User: The target is an archaeal ArsR family transcriptional regulator: MSIEIDDDIIRKISELFLHSDAIKLLIALYGKEMALVSVAEEIAGKYAISILVKLKLARLYKVNRTIVIALTDKGRNISRAVWEIYSMWKGVKHATQAT

The starting nanobody, numbered sequentially, is: QVQLQESGGGLVQAGGSLTLSCAVSGLTSTILGMGWFRQAPGKEREFVAAIGRYVDVTYYTDSVKGRFTISRDNAKNTVFLQMNSLKPEDTAVYYCAAIDKLDPDRVTDESAYDYWGQGTQVTVSS

The two are predicted to dock like this:
């Protein structure tokens, strides 16, 4: 068998989905080049930012005197996937409510 | 224009504890992460631990997890490394380093760190 499920990757997925604030931040950052850390903090709190950095989904750096957050390549791909999951549930919720 | 000064090194018996400090001065507003590296005799310098300056993200090399704790006091521009349950294998010169980006793909890579201290010797006797 040449294809196996990597338990370390599963643990990272589980860690991400345990934190609804981190999921909210990923969705909010989807499609953005960067955002102010102060805005990200207002949206999801400082702990969500630390989760995304810990999981290698985001990085922080300065632009002039301002701290910004940007998704890594992996963060952009995962944010798109999370946004798609969110959209599927939202659509299922709307269909249920309409009935 | 960032200066780093380590302190707190010394001789300790195996199982003992030490706290290293790193005072940061100069243009500290450019720093988003701080780290500790160590170099044992005859070995290459290796990553030990790092902490984000703005957010509480910490990183540890596997051999020190559960024994070492990195922390910071931003008001004093100081980073600490609490070392517990010390082993002879922890004997090394410990260097404080600073990085102007908190990039998780680069935080363990010594080449990503722009500023370095002079080092402080830690010797753990058996």
């Amino acid at each position: 068998m040449s294809i196996e499920i990597d338990d370390d990757i599963i643990r990272k997925i589980s860690e991400l989905f345990l934190h609804s604030d981190a999921i909210k931040l990923l969705i909010a950052l989807y499609g953005k080049e960067m955002a102010l850390v102060s805005v990200a903090e207002e949206i999801a709190g400082k702990y969500a930012i630390s989760i995304l950095v810990k999981l290698k989904l985001a990085r922080l750096y300065k632009v002039n005197r301002t701290i910004v957050i940007a998704l890594t390549d992996k963060g952009r791909n995962i944010s798109r996937a999370v946004w798609e999951i969110y959209s599927m549930w939202k659509g299922v919720k709307h269909a249920t409510q309409a009935t | 224009q960032v200066q780093l000064q380590e302190s707190g090194g010394g001789l300790v018996q195996a199982g003992g504890s030490l706290t290293l400090s790193c005072a940061v001065s100069g243009l500290t507003s450019t720093i988003l992460g701080m780290g500790w590296f160590r170099q044992a005799p005859g070995k290459e310098r290796e990553f030990v631990a790092a902490i984000g300056r703005y957010v509480d993200v910490t990183y540890y090399t596997d051999s020190v997890k559960g024994r070492f704790t990195i922390s910071r006091d931003n008001a004093k521009n100081t980073v600490f490394l609490q070392m517990n349950s010390l082993k002879p294998e922890d004997t090394a010169v410990y260097y404080c380093a600073a990085i102007d980006k908190l990039d998780p793909d680069r935080v363990t890579d010594e080449s990503a760190y722009d500023y370095w201290g002079q080092g402080t010797q830690v010797t753990v006797s058996s």

Model: The structures and outcomes discussed here are computed predictions, unverified by measurement.

User: Does histidine in place of the nanobody's Tyr54 compromise predicted binding relative to the starting design, our reference?

Model: Yes, it does. In CDR2, Tyr54 rests against the target's Val37, Lys46 and Ile67 and hydrogen-bonds to Glu41. Histidine yields no reliable pose, perhaps because its smaller, more polar ring covers that surface poorly.

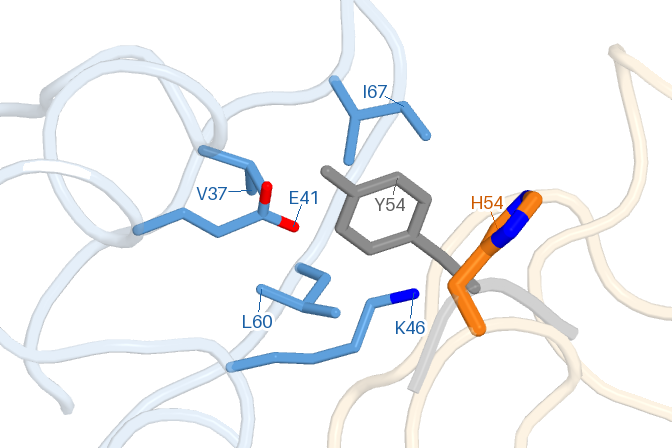
Histidine in place of Tyr54 near target Val37, Glu41 and Lys46, with the old side chain gray, the new orange and target residues blue. These views use one predicted model apiece and draw its polar contacts as dashes; only those that persist from model to model count as bonds in the text.

User: What's threonine in place of Asp103 likely to do to binding?

Model: Likely diminish it. This CDR3 aspartate lies against the target's Arg59, and the variant cannot be placed with confidence. A negative charge probably suits that arginine better.

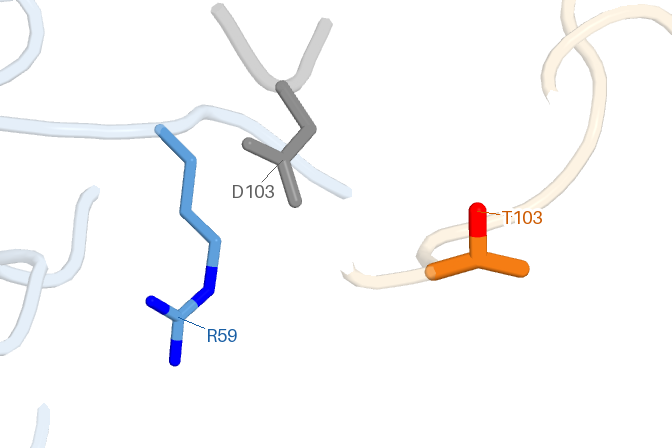
Threonine in place of Asp103, overlaid on the reference pose beside target Arg59.

User: Is the design with glutamate in place of Asp105 a worse binder?

Model: No, it is predicted to be equivalent. Asp105 only grazes the target's Lys56, while the longer glutamate forms a salt bridge with Arg59. That brings no evident gain, so the reference stays.

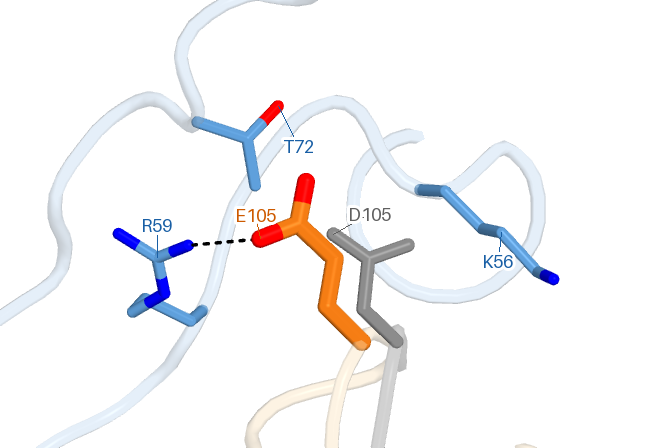
Glutamate in place of Asp105, with target Lys56 and Arg59.

User: Would tyrosine in place of Val55 be expected to raise or lower binding?

Model: Raise it, most likely, and this becomes the reference. Valine touches the target's Lys46, Ile49, Ser50 and Leu60. Tyrosine gives up Ser50 but hydrogen-bonds to Glu41, plausibly helping by combining a broad ring with a polar tip. The backbone of binder Asp56 now bonds to Ser50, and Thr30 replaces Ser29 and Leu32 against the target's Lys62.

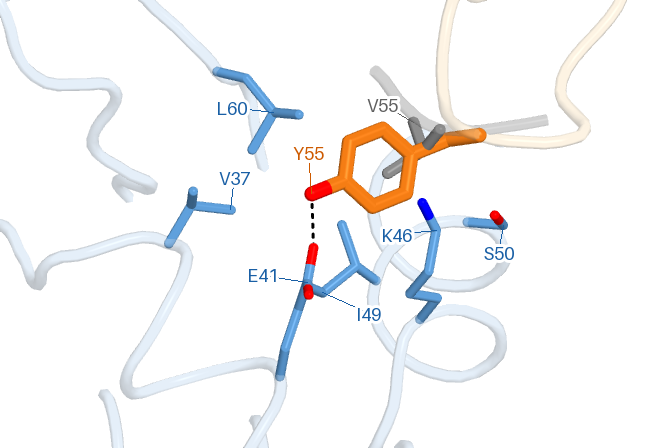
Tyrosine in place of Val55, with target Glu41, Lys46, Ile49 and Leu60.

User: Predict the consequence for target engagement of phenylalanine in place of Tyr54 with histidine in place of Tyr59.

Model: Probably stronger engagement, so both enter the reference. Position 54 goes from a backbone hydrogen bond with the target's Lys46 to a faint touch, and position 59 loses its marginal contact with Val53. Binder Asp105 gains a salt bridge to Arg59. These shifts hardly explain the gain, and neither replacement can be credited alone.

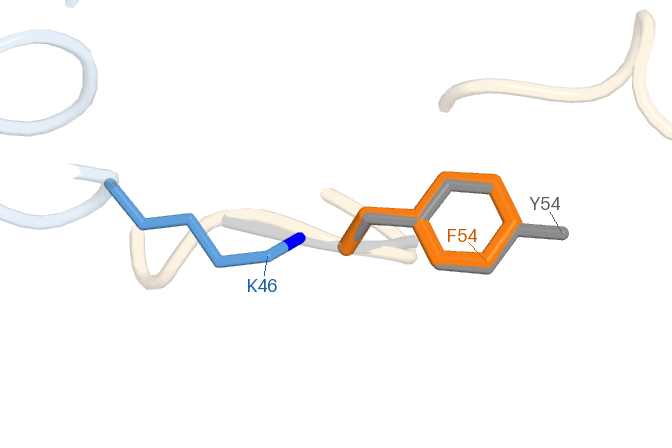
Phenylalanine in place of Tyr54, with target Lys46.

User: Does glutamate in place of Asp105, with proline in place of Glu110, compromise predicted binding?

Model: Yes, it does. Either acid at 105 pairs with the target's Arg59, and neither residue at 110 makes lasting contact. Since Glu105 was neutral earlier, proline may be constraining CDR3, though its effect is not isolated.

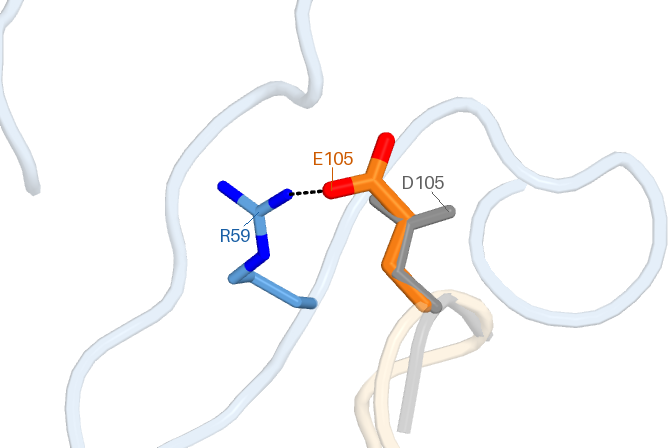
Glutamate in place of Asp105, with target Arg59.

User: What are isoleucine in place of Tyr55 and tyrosine in place of Val57 likely to do?

Model: Likely diminish binding greatly. Isoleucine still meets the target's Ile49 and Leu60 but loses Lys46 and the Glu41 hydrogen bond. Position 57 keeps the target's Val53 and trades Ser50 for Lys54. Losing Tyr55 is a plausible cause, but either replacement could contribute.

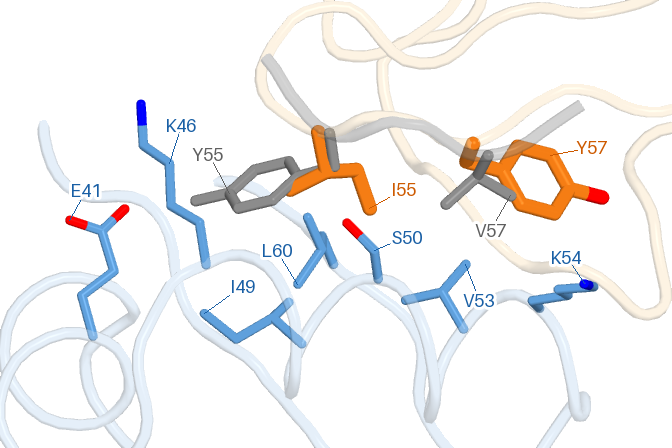
Isoleucine in place of Tyr55 and tyrosine in place of Val57, with target Glu41, Ile49, Val53 and Lys54.

User: Is the design with glutamate in place of Asp100 a worse binder?

Model: Yes, it is predicted to be far worse. Asp100 only brushes the target's Tyr61 and Lys62, and glutamate makes no stable contact. The binder's Asp56 and Asp105 also lose their bonds to the target, suggesting that the short aspartate helps position the loops.

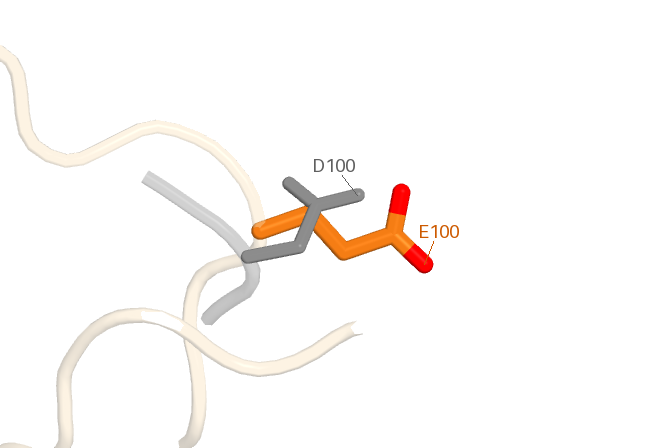
Glutamate in place of Asp100, with no target residue close enough to show.

User: Would valine in place of Tyr55, with asparagine in place of Asp100, be expected to raise or lower binding?

Model: Lower it sharply, most likely, with no dependable pose emerging. This undoes the helpful tyrosine, removing the hydroxyl that reaches the target's Glu41, and neutralizes an acid near Lys62. Their separate costs are unknown.

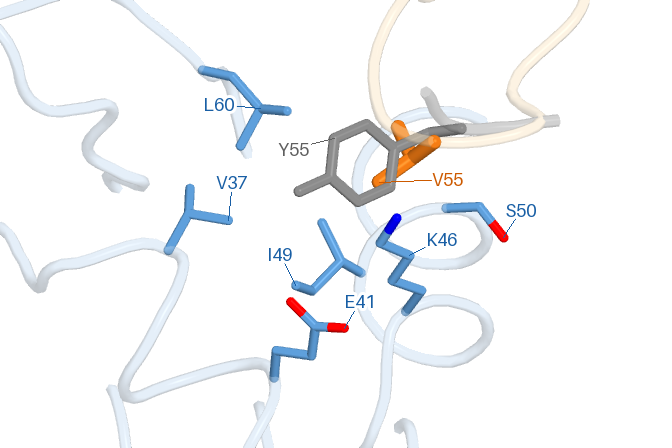
Valine in place of Tyr55, with target Glu41, Lys46, Ile49 and Leu60.

User: Predict the consequence of serine in place of Leu32.

Model: Probably much weaker engagement. This CDR1 leucine nestles against the target's Leu60 and Ile67. Serine gives no convincing pose, presumably being too small and polar for that hydrophobic patch.

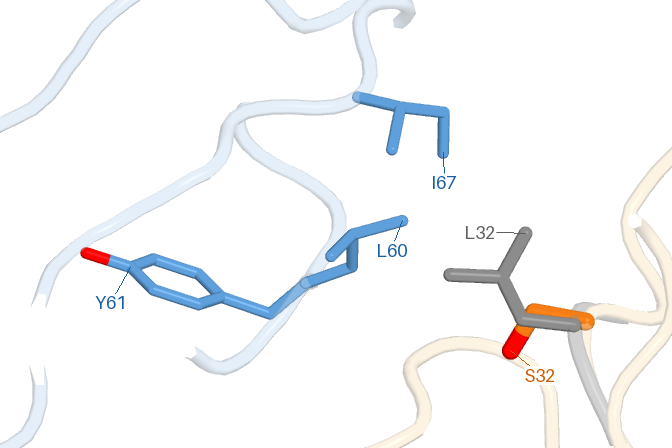
Serine in place of Leu32, overlaid on the reference pose with target Leu60, Tyr61 and Ile67.

User: Does phenylalanine in place of His59 compromise predicted binding?

Model: No, it's an improvement and becomes the reference. Histidine has no persistent contact, while phenylalanine just reaches the target's Val53. Binder Leu32 gains Tyr61 and Val57 gains Lys54, although Asp103 and Asp105 lose salt bridges to Arg59. Better nonpolar packing may outweigh those charge pairs.

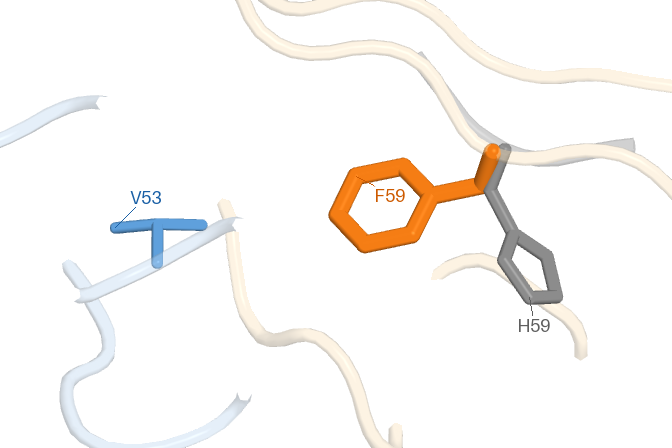
Phenylalanine in place of His59, with target Val53.

User: What's asparagine in place of Asp114 likely to do to binding?

Model: Likely nothing, and the reference stays. Neither residue at this CDR3 position holds a contact with the target, so its charge seems unimportant.

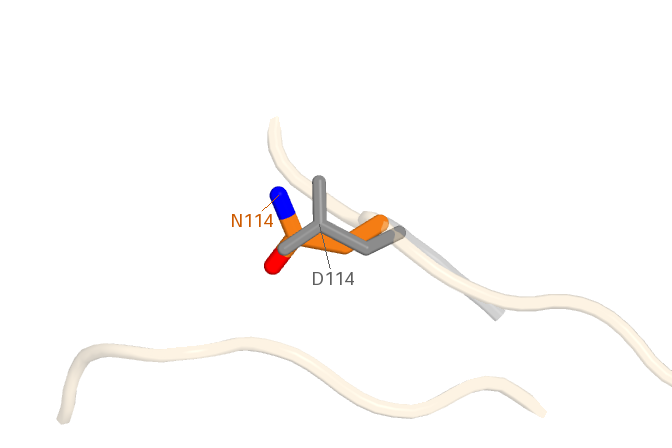
Asparagine in place of Asp114, with no target residue close enough to show.

User: Is the design with isoleucine in place of Leu102 a worse binder?

Model: Yes, it is predicted to be far worse. Both keep a backbone-to-backbone hydrogen bond with the target's Leu60, but isoleucine leans on Leu60 instead of Val53, and binder Leu32 loses its own Leu60 contact. Branching nearer the backbone seems to spoil the fit.

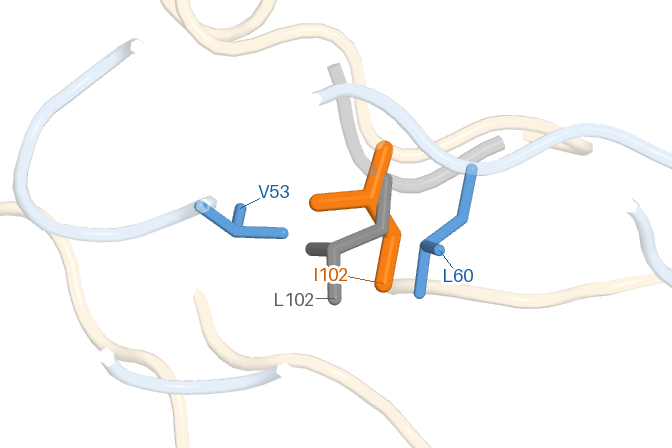
Isoleucine in place of Leu102, with target Val53 and Leu60.

User: Would alanine in place of Pro104 be expected to raise or lower binding?

Model: Neither; it would likely leave binding unchanged, so proline stays. Proline touches the target's Lys56 and Arg59, alanine only Lys56. New salt bridges, from binder Asp100 to Lys62 and Asp105 to Lys56, may compensate.

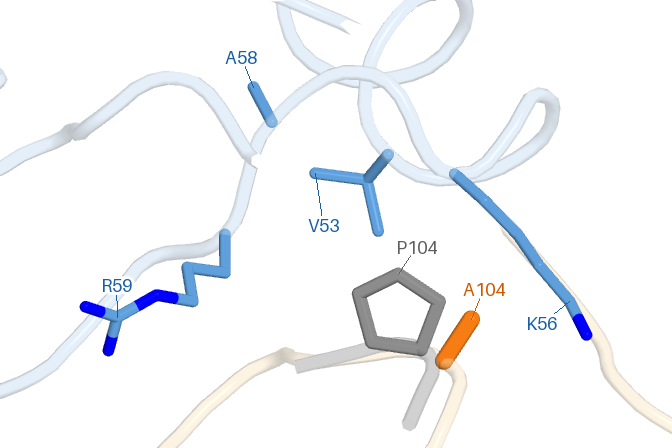
Alanine in place of Pro104, with target Lys56 and Arg59.

User: Predict the consequence of arginine in place of Tyr55.

Model: Probably much weaker engagement, with no trustworthy pose. Arginine could in principle pair with the target's Glu41, but it would put positive charge beside Lys46 and remove the ring covering Ile49 and Leu60.

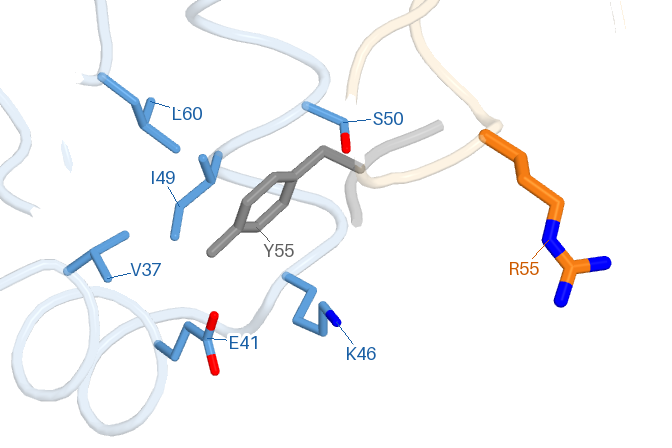
Arginine in place of Tyr55, overlaid on the reference pose with target Glu41, Lys46, Ile49 and Leu60.

User: Does serine in place of Leu102 compromise predicted binding?

Model: Yes, severely, and the pose becomes uncertain. Serine could still offer its backbone to the target's Leu60 but lacks leucine's bulk against Val53. Together with the isoleucine result, this suggests that both size and shape matter.

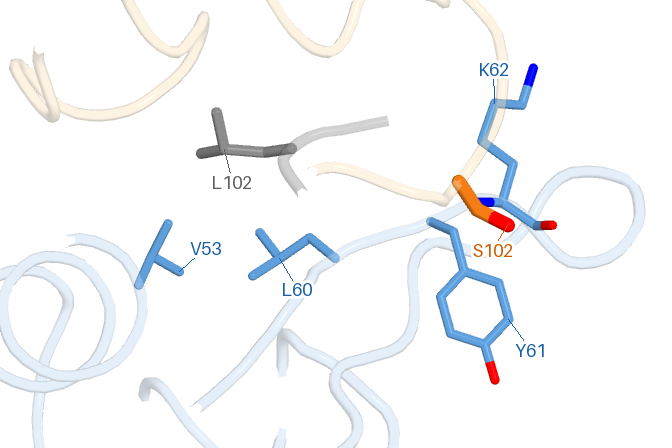
Serine in place of Leu102, overlaid on the reference pose with target Val53 and Leu60.

User: What are glutamate in place of Val57 and glutamate in place of Asp100 likely to do?

Model: Likely diminish binding greatly. Position 57 shifts from the target's Val53 and Lys54 to Ser50 and Val53, position 100 loses its light contacts, and binder Phe54 and Asp56 lose their backbone hydrogen bonds. Glu100 was already damaging alone, so Glu57's share is unclear.

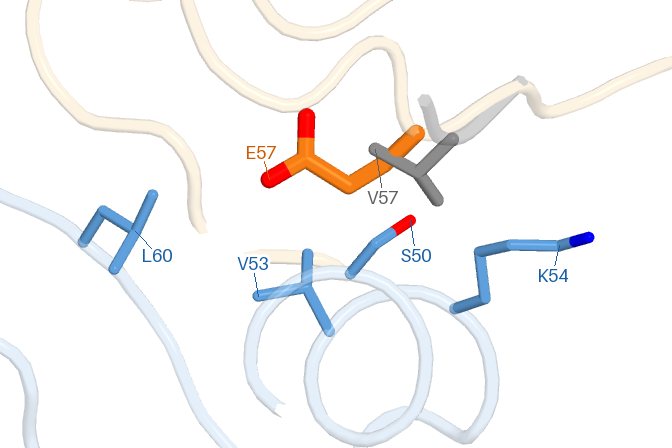
Glutamate in place of Val57, with target Ser50, Val53 and Lys54.

User: Which design is best overall?

Model: The one carrying Phe54, Tyr55 and Phe59, which has a confidently modelled interface and is predicted to bind far better than the start: QVQLQESGGGLVQAGGSLTLSCAVSGLTSTILGMGWFRQAPGKEREFVAAIGRFYDVTFYTDSVKGRFTISRDNAKNTVFLQMNSLKPEDTAVYYCAAIDKLDPDRVTDESAYDYWGQGTQVTVSS

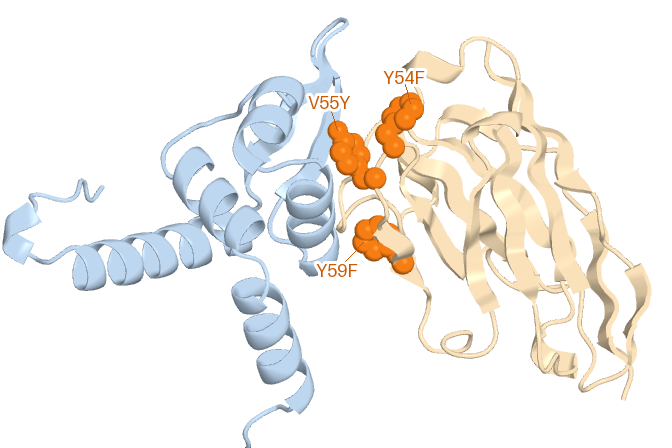
The final complex, with the target pale blue, the binder pale orange and the changed side chains as orange spheres.

User: What does this target want from a binder?

Model: The predictions favor closely fitted hydrophobic side chains: binder Leu32 against the target's Leu60, Tyr61 and Ile67, and Leu102 against Val53, with its backbone bonded to Leu60. Position 55 favors tyrosine, which covers the target's Lys46, Ile49 and Leu60 while hydrogen-bonding to Glu41.

Around these, the best design has binder Phe54 and Asp56 making backbone hydrogen bonds to the target's Lys46 and Ser50, Val57 against Val53 and Lys54, and Lys101 against Tyr61. The predictions also favor phenylalanine over histidine at 59, aspartate at 100, and aspartate at 103 beside the target's Arg59. Binder positions 104, 105 and 114 tolerate the modest replacements tried.

They argue against serine at 32 or 102, isoleucine at 102, histidine at 54, arginine at 55, glutamate at 100 and threonine at 103, and against counting on extra salt bridges to improve binding.